The target is a 4'-phosphopantetheinyl transferase domain-containing protein from Fructilactobacillus: MLKFKSGRLTDLQYQPYYQELGIEDQPKQQQTLVGKILLAKLLELPEKTFLSGNSIAEGEHGKPYFTDRNEHFNISHSDNLVTVAVSDQPIGIDIEKIKPKQLGKLSHAFNVGEIAYLNKLHDPRKSEQILRLWTIKEAVLKELGLGLTSKPKNIEISLPRMDYATRDGEKFKIDFLGIDHEYIGTMATKVK

The starting design is a 64-residue minibinder: MSEEKKEVIKELVRKLLDFGPGSDDFPDPEYQKRGSPYVDREKPELPSSLTKEDVEEFLDRVKK

Co-folded model of the target and the binder:
């Protein structure tokens, strides 16, 4: 079982919550609010279910998980969009708003093969593929729930298809999330 | 529910919204310093003057 759902911070359905809680100018708190409402909706629960702090804890490195349910979930947000995925297995997702990107400060996140792949491309496709590779690495790290020693460079992405990634002998299936056309979305699940 | 109790609940819920999925938008200049896509923080605790039912009752009135 795998489901995902997206929501926008600016959707009028969330405005009563922002007003009541005094968070109209707090995008980080809005992102968490929207994510929790989407999570409840995906599970066919009342939309306020996860706002009271029940059922969700964080692992050693901050990854949220259910304390009293068997489903796995992951949440990602970028700019105005929040996306939540729910699965019967551990999952990581990452979304990013499409915008111009340069390798520059990001080159340390990619290995030599990935840099060579990207350098053969021209904008706008080059920027989109930089974000795609980055979302793959983020999704893998989020699936693992890893902490301070994580290095995105050590995640090797299968090129040019990008349907698998490997890290320290572990394999991950990579799927692209069909979300808003202004965003790139990626999901990672571990292959046994 | 008293106005004072409502303000305590609002503050609790706001703090719980800081305790969440946590990953920042890319690029995140602090990401490399953290070494994690997640932000570690301590989950706020329910004050002894409140029950879970109090918080749920408050939330039920939002968007009624």
């Amino acid at each position: 079982m795998l489901k995902f759902k997206s929501g926008r911070l600016t959707d009028l359905q969330y405005q009563p919550y922002y007003q009541e809680l005094g968070i109209e100018d707090q995008p980080k708190q809005q992102q968490t609010l929207v994510g929790k409402i989407l999570l409840a909706k995906l599970l066919e629960l009342p939309e306020k279910t996860f706002l009271s702090g029940n059922s969700i804890a964080e692992g050693e490195h901050g990854k949220p998980y259910f304390t009293d349910r068997n489903e796995h979930f992951n949440i990602s947000h970028s700019d105005n969009l929040v996306t939540v995925a729910v699965s019967d297995q551990p999952i990581g997702i990452d979304i990013e708003k499409i915008k111009p990107k340069q390798l520059g400060k990001l080159s340390h996140a990619f290995n030599v093969g990935e840099i060579a792949y990207l350098n053969k491309l021209h904008d706008p496709r080059k920027s989109e593929q930089i974000l795609r590779l980055w979302t793959i690495k983020e999704a893998v790290l989020k699936e693992l729930g890893l902490g301070l020693t994580s290095k995105p460079k050590n995640i090797e992405i299968s090129l040019p298809r990008m349907d698998y990634a490997t890290r320290d002998g572990e394999k991950f299936k990579i799927d692209f999330l069909g979300i808003d056309h202004e965003y790139i979305g990626t999901m990672a699940t571990k292959v046994k | 529910m008293s106005e004072e109790k409502k303000e305590v609940i609002k503050e609790l819920v706001r703090k719980l919204l800081d305790f969440g999925p946590g990953s920042d938008d890319f690029p995140d200049p602090e990401y490399q310093k953290r070494g994690s896509p997640y932000v570690d923080r301590e989950k706020p605790e329910l004050p002894s003057s409140l029950t879970k039912e109090d918080v749920e009752e408050f939330l039920d009135r939002v968007k009624k």

The site is broad. The binder's first and third helices lie against target residues including L21, L33 and S52, while its loops and second helix reach target P64, W134 and K142. All structures and binding outcomes here are computational estimates, and none has been measured.

## Design 1: D18E

Binder D18, in helix 1, hydrogen-bonds to target Q29. Is D18E likely to improve, impair or maintain binding?

Result: It likely maintains binding, and the start remains the running best. The longer glutamate still touches Q29 but loses the hydrogen bond, suggesting that this bond matters little.

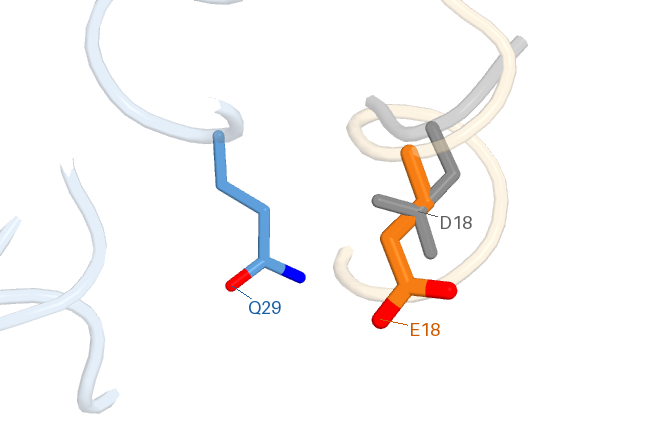
D18E beside target Q29, with the old side chain gray, the new one orange and target residues blue. In every panel, a dashed line is a polar contact in that particular model; the text goes by what most predictions agree on, which may be fewer bonds.

## Design 2: L59D

Binder L59, in helix 3, rests against target L51 and S52, and its backbone bonds to target K48. Is weaker binding expected with L59D?

Result: Yes, weaker binding is predicted, so the swap is dropped. Aspartate hydrogen-bonds to S52 but loses L51 and K48, and neighbouring binder residues shed contacts too. A nonpolar side chain probably seats this helix better.

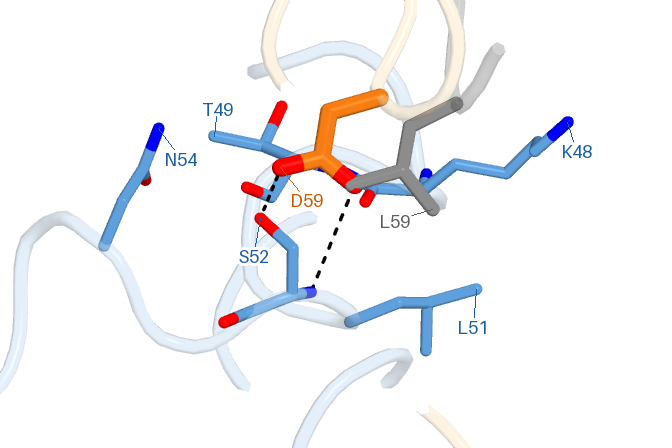
L59D with target K48, T49, L51 and S52, the old binder overlaid on the new pose.

## Design 3: F19D

Binder F19, ending helix 1, touches target E58. Is F19D expected to be affinity-enhancing, affinity-reducing or affinity-neutral?

Result: Affinity-neutral, as modelled, and not kept. Aspartate finds no lasting partner, which suggests that the phenylalanine contributes little.

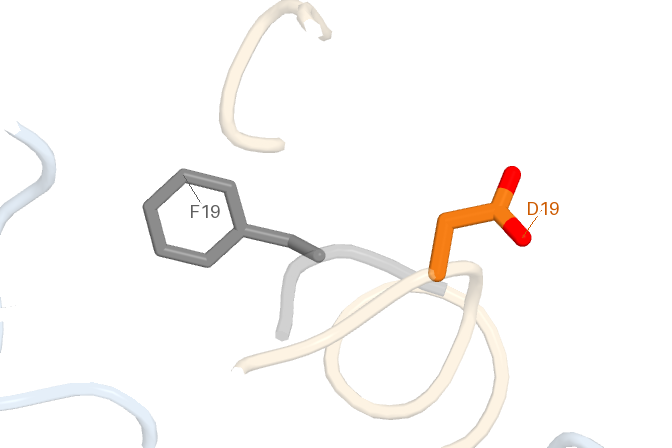
F19D, the old binder overlaid on the new pose, with no target residue near enough to draw.

## Design 4: L17W

Binder L17, in helix 1, nestles among target Q29, T32 and L33. By your estimate, does L17W strengthen, weaken or preserve binding?

Result: It greatly weakens predicted binding and is dropped. The binder cannot be placed reliably, so its new contacts are unknown. The space may be too tight for tryptophan.

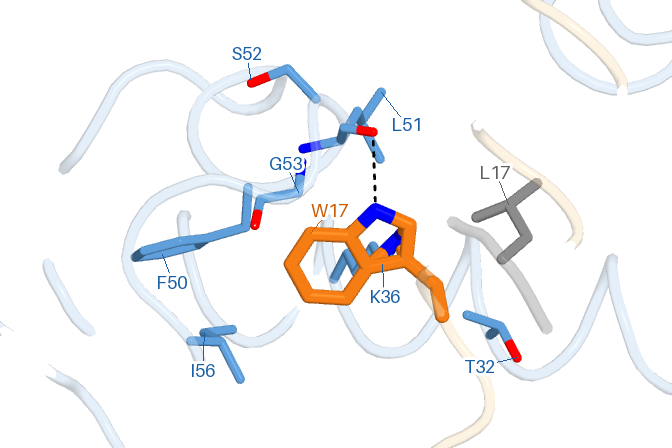
L17W among target T32, K36, F50 and I56.

## Design 5: D40K

Binder loop residue D40 only grazes target E60. Would you expect D40K to improve, impair or maintain binding?

Result: It likely improves binding and becomes the running best. Lysine hydrogen-bonds to the backbone of target E58 and G59 and lies against E60 and H61. A long, positive side chain plausibly suits this acidic target loop.

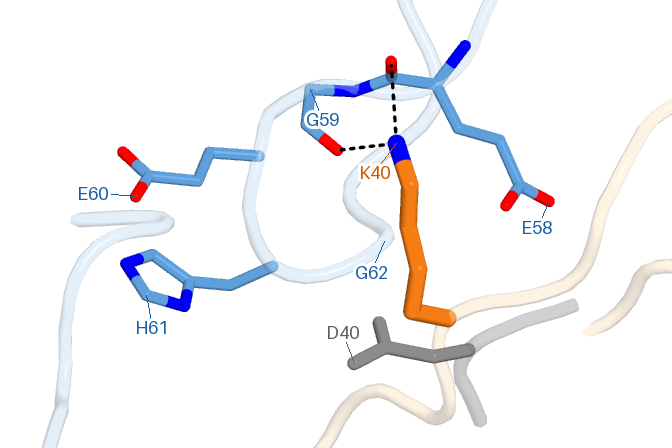
D40K beside the target loop from E58 to G62.

## Design 6: P27M and P37D

In the binder's loops, P27 touches target L106, and P37 touches target L141 and K142. Is the design with P27M and P37D expected to bind less well than the running best?

Result: No, comparable binding is predicted, and neither swap is kept. The pose shifts: M27 reaches target W134, E138 and P152, while D37 holds nothing steadily and binder F26 loses contacts. Gains and losses may cancel.

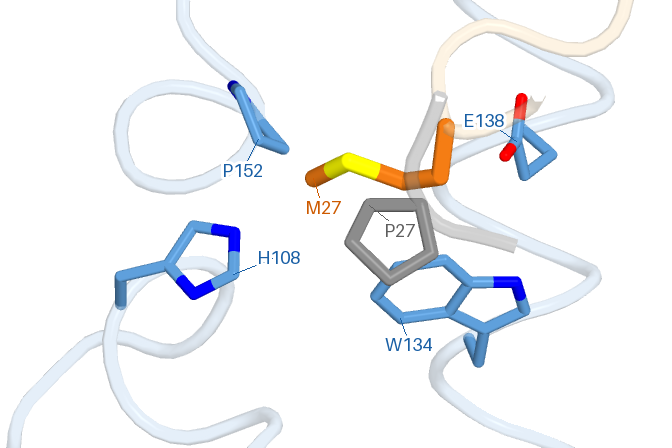
P27M with target W134, E138 and P152, the old binder overlaid on the new pose.

## Design 7: F19W

Binder F19 touches target E58, and its backbone now bonds to target T32. How would you categorise the expected effect of F19W on affinity?

Result: Affinity-enhancing, by prediction, so it joins D40K in the running best. Tryptophan spans target I56, A57 and E58 and hydrogen-bonds to E58. Its larger ring probably covers surface that neither phenylalanine nor aspartate reaches.

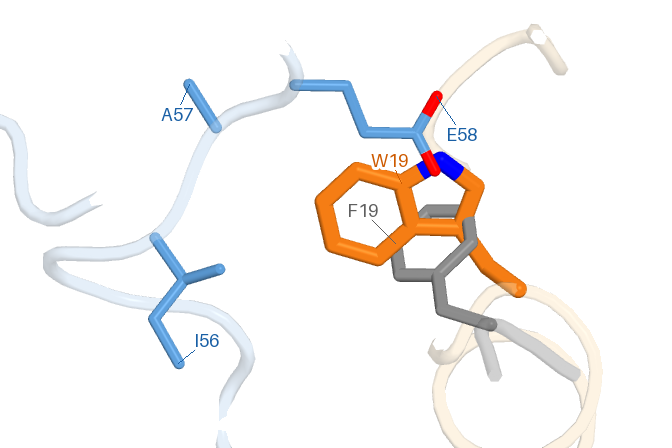
F19W against target I56, A57 and E58.

## Design 8: L17S and K40N

Binder L17 sits among target Q29, T32 and L33, while binder K40 bonds to the backbone of target E58 and G59. What is your best estimate for L17S with K40N?

Result: Much weaker binding is predicted, and both swaps are dropped. No reliable pose emerges. Serine may leave the leucine's space unfilled, and asparagine lacks lysine's reach and charge, but their effects cannot be separated.

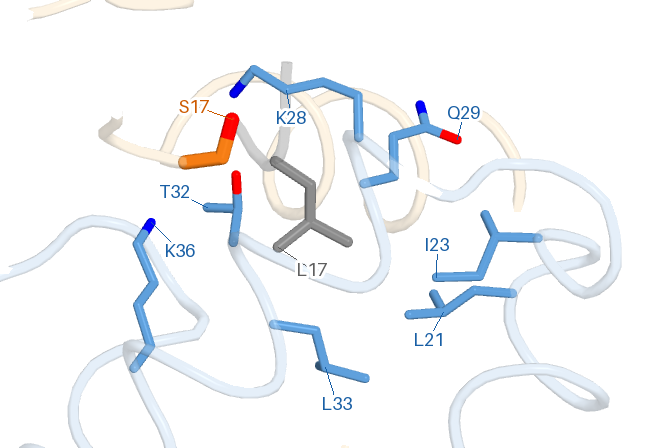
L17S with target Q29, T32 and L33, the variant overlaid on the earlier pose.

## Design 9: F26P

Binder loop residue F26 contacts target E96, K101, L106 and W134. Is F26P likely to improve, impair or maintain binding?

Result: It likely maintains binding, and F26 stays. Proline keeps none of those contacts, so contacts alone do not explain the outcome.

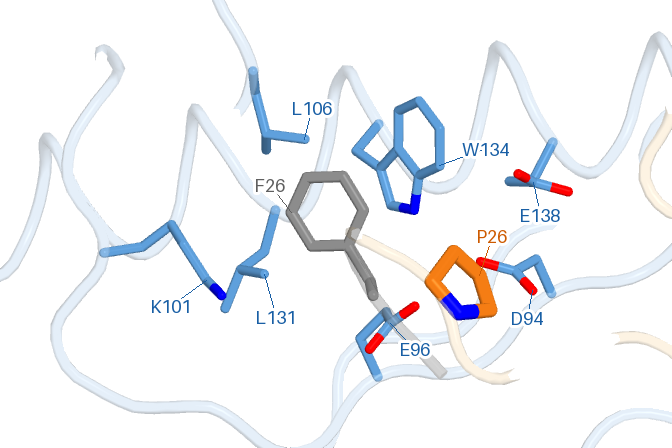
F26P near target E96, K101, L106 and W134.

## Design 10: D24S

Binder loop residue D24 touches target S76 and forms a salt bridge with target K142. Would weaker binding be expected with D24S?

Result: No, comparable binding is predicted, and the running best stands. Serine merely brushes target E138, but new contacts from binder P21 and S23 may offset the lost bridge.

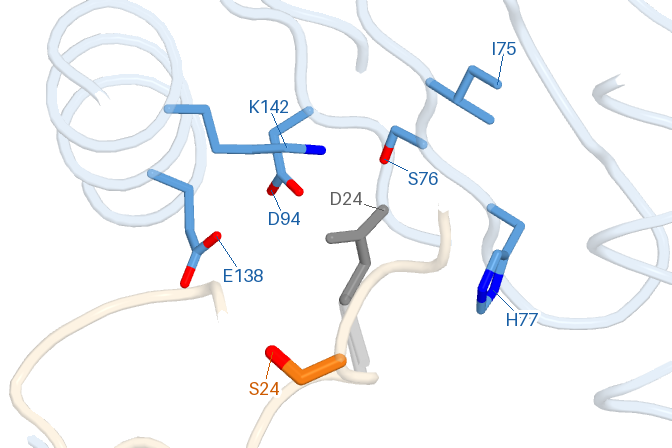
D24S near target S76, E138 and K142.

## Design 11: L16M

Binder L16, in helix 1, lies against target S52 and G53. Would you categorise L16M as likely affinity-enhancing, affinity-reducing or affinity-neutral?

Result: Affinity-reducing, as computed, so it is dropped. Methionine keeps S52 but loses G53. Branched leucine may fit this surface better than a flexible chain does.

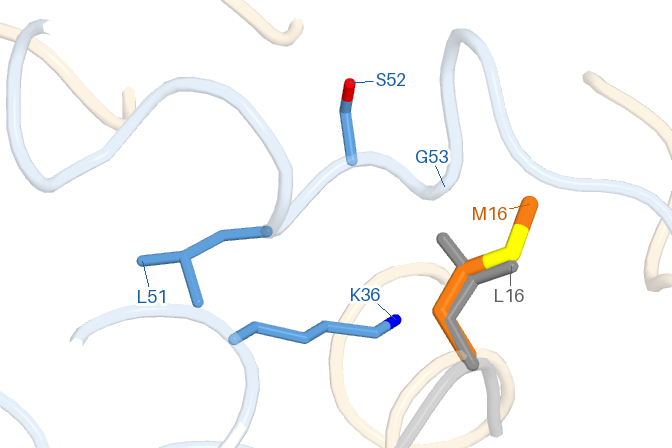
L16M beside target K36, L51, S52 and G53.

## Design 12: D60A

Binder D60, in helix 3, hydrogen-bonds through its backbone to target K48. By your estimate, does D60A strengthen, weaken or preserve binding?

Result: It preserves predicted binding and is not kept. Alanine makes the same backbone bond, so the acidic side chain appears dispensable.

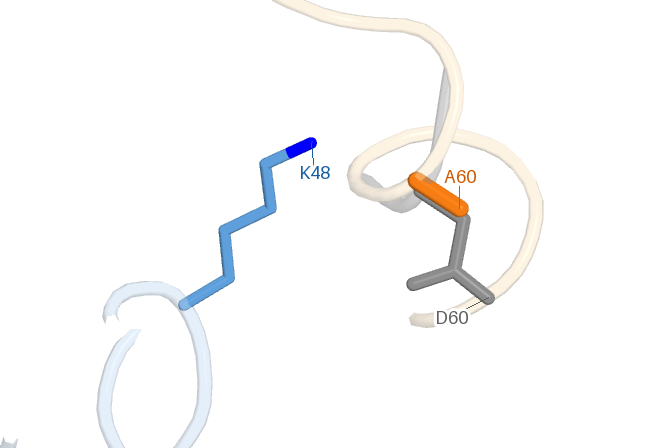
D60A beside target K48.

## Design 13: D24E

Binder D24 still meets target S76 and K142. Would you expect D24E to improve, impair or maintain binding?

Result: It likely maintains binding, leaving the running best unchanged. Glutamate keeps the charge yet loses the K142 salt bridge and only skims target H77. That bridge seems to bring little net benefit.

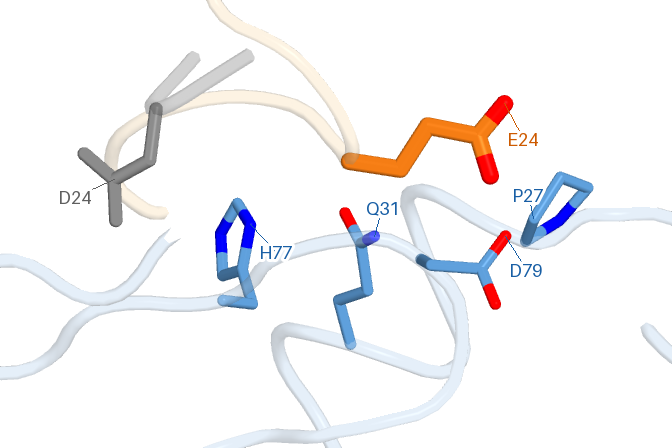
D24E with target Q31, H77 and D79, the old binder overlaid on the new pose.

## Design 14: L12Y and P27D

Binder L12, in helix 1, has no consistent target partner, and binder P27 touches target L106. Is weaker binding expected from L12Y with P27D?

Result: No, better binding is predicted, and both swaps enter the running best. Y12 grazes target S52, while D27 forms salt bridges with target K99 and K101. Binder V39 and K40 also gain backbone bonds to target H61. Charge pairing is a plausible reason, but neither swap is tested alone.

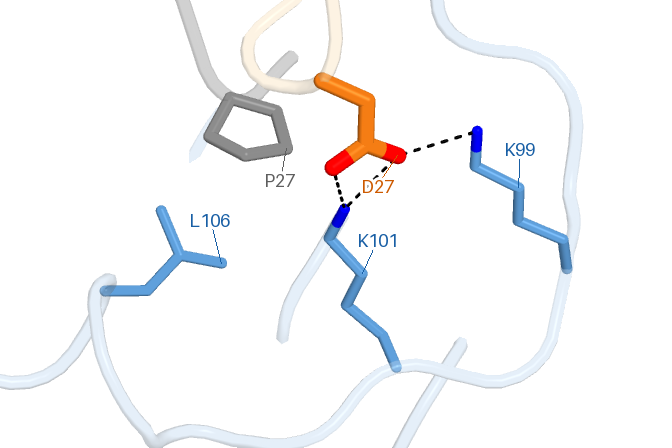
P27D with target K99, K101 and L106.

## Design 15: D24S

In the running best, binder D24 bonds to target S76 and K142 but also lies near the like-charged target D94. How would you categorise the expected effect of D24S in this setting?

Result: Affinity-enhancing, by prediction, and it is kept. Serine hydrogen-bonds to target D94 and E96, and through its backbone to target W134, though binder D27 loses its bridge to target K99. The same swap is neutral in design 10. The intervening swaps may have settled this loop nearer the target's acids, where serine replaces repulsion with hydrogen bonds.

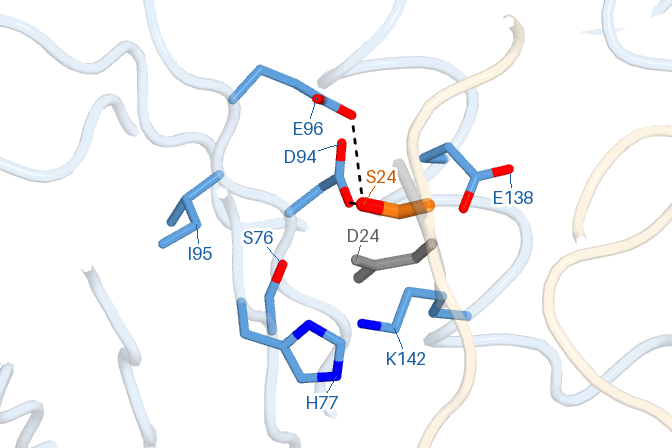
D24S among target S76, D94, E96 and K142.

## The overall best

Design 15 carries L12Y, F19W, D24S, P27D and D40K, and its predicted binding is far better than the start's. Its sequence is: MSEEKKEVIKEYVRKLLDWGPGSSDFDDPEYQKRGSPYVKREKPELPSSLTKEDVEEFLDRVKK

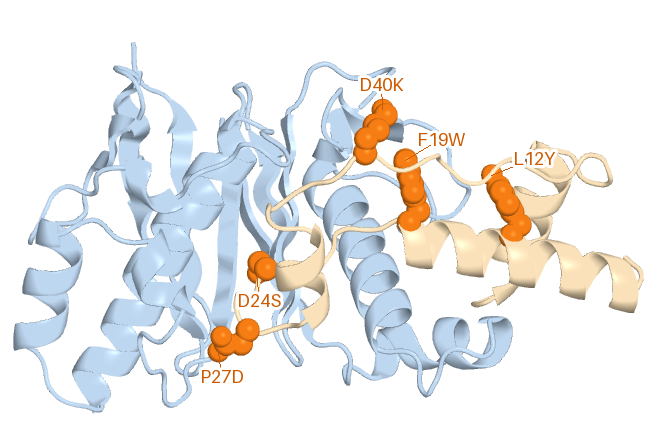
The final complex, with the target pale blue, the binder pale orange and side chains that differ from the start as orange spheres.

## What this target wants

The predictions favor leucine at binder positions 16, 17 and 59, against the target's Q29–L33 helix and L51–G53 loop. Along the target's I56–H61 stretch, they favor a large aromatic at binder position 19 and a long, positive side chain at 40. They also favor aspartate at binder position 27, near target K101, tested only alongside Y12. With that pair present, small, neutral serine is preferred at position 24.

The swaps to avoid, by these predictions, are added bulk at binder position 17, methionine at 16, an acid at 59, and L17S combined with K40N. Binder positions 18, 26 and 60 tolerate the swaps tried, so a visible contact does not by itself make a side chain essential.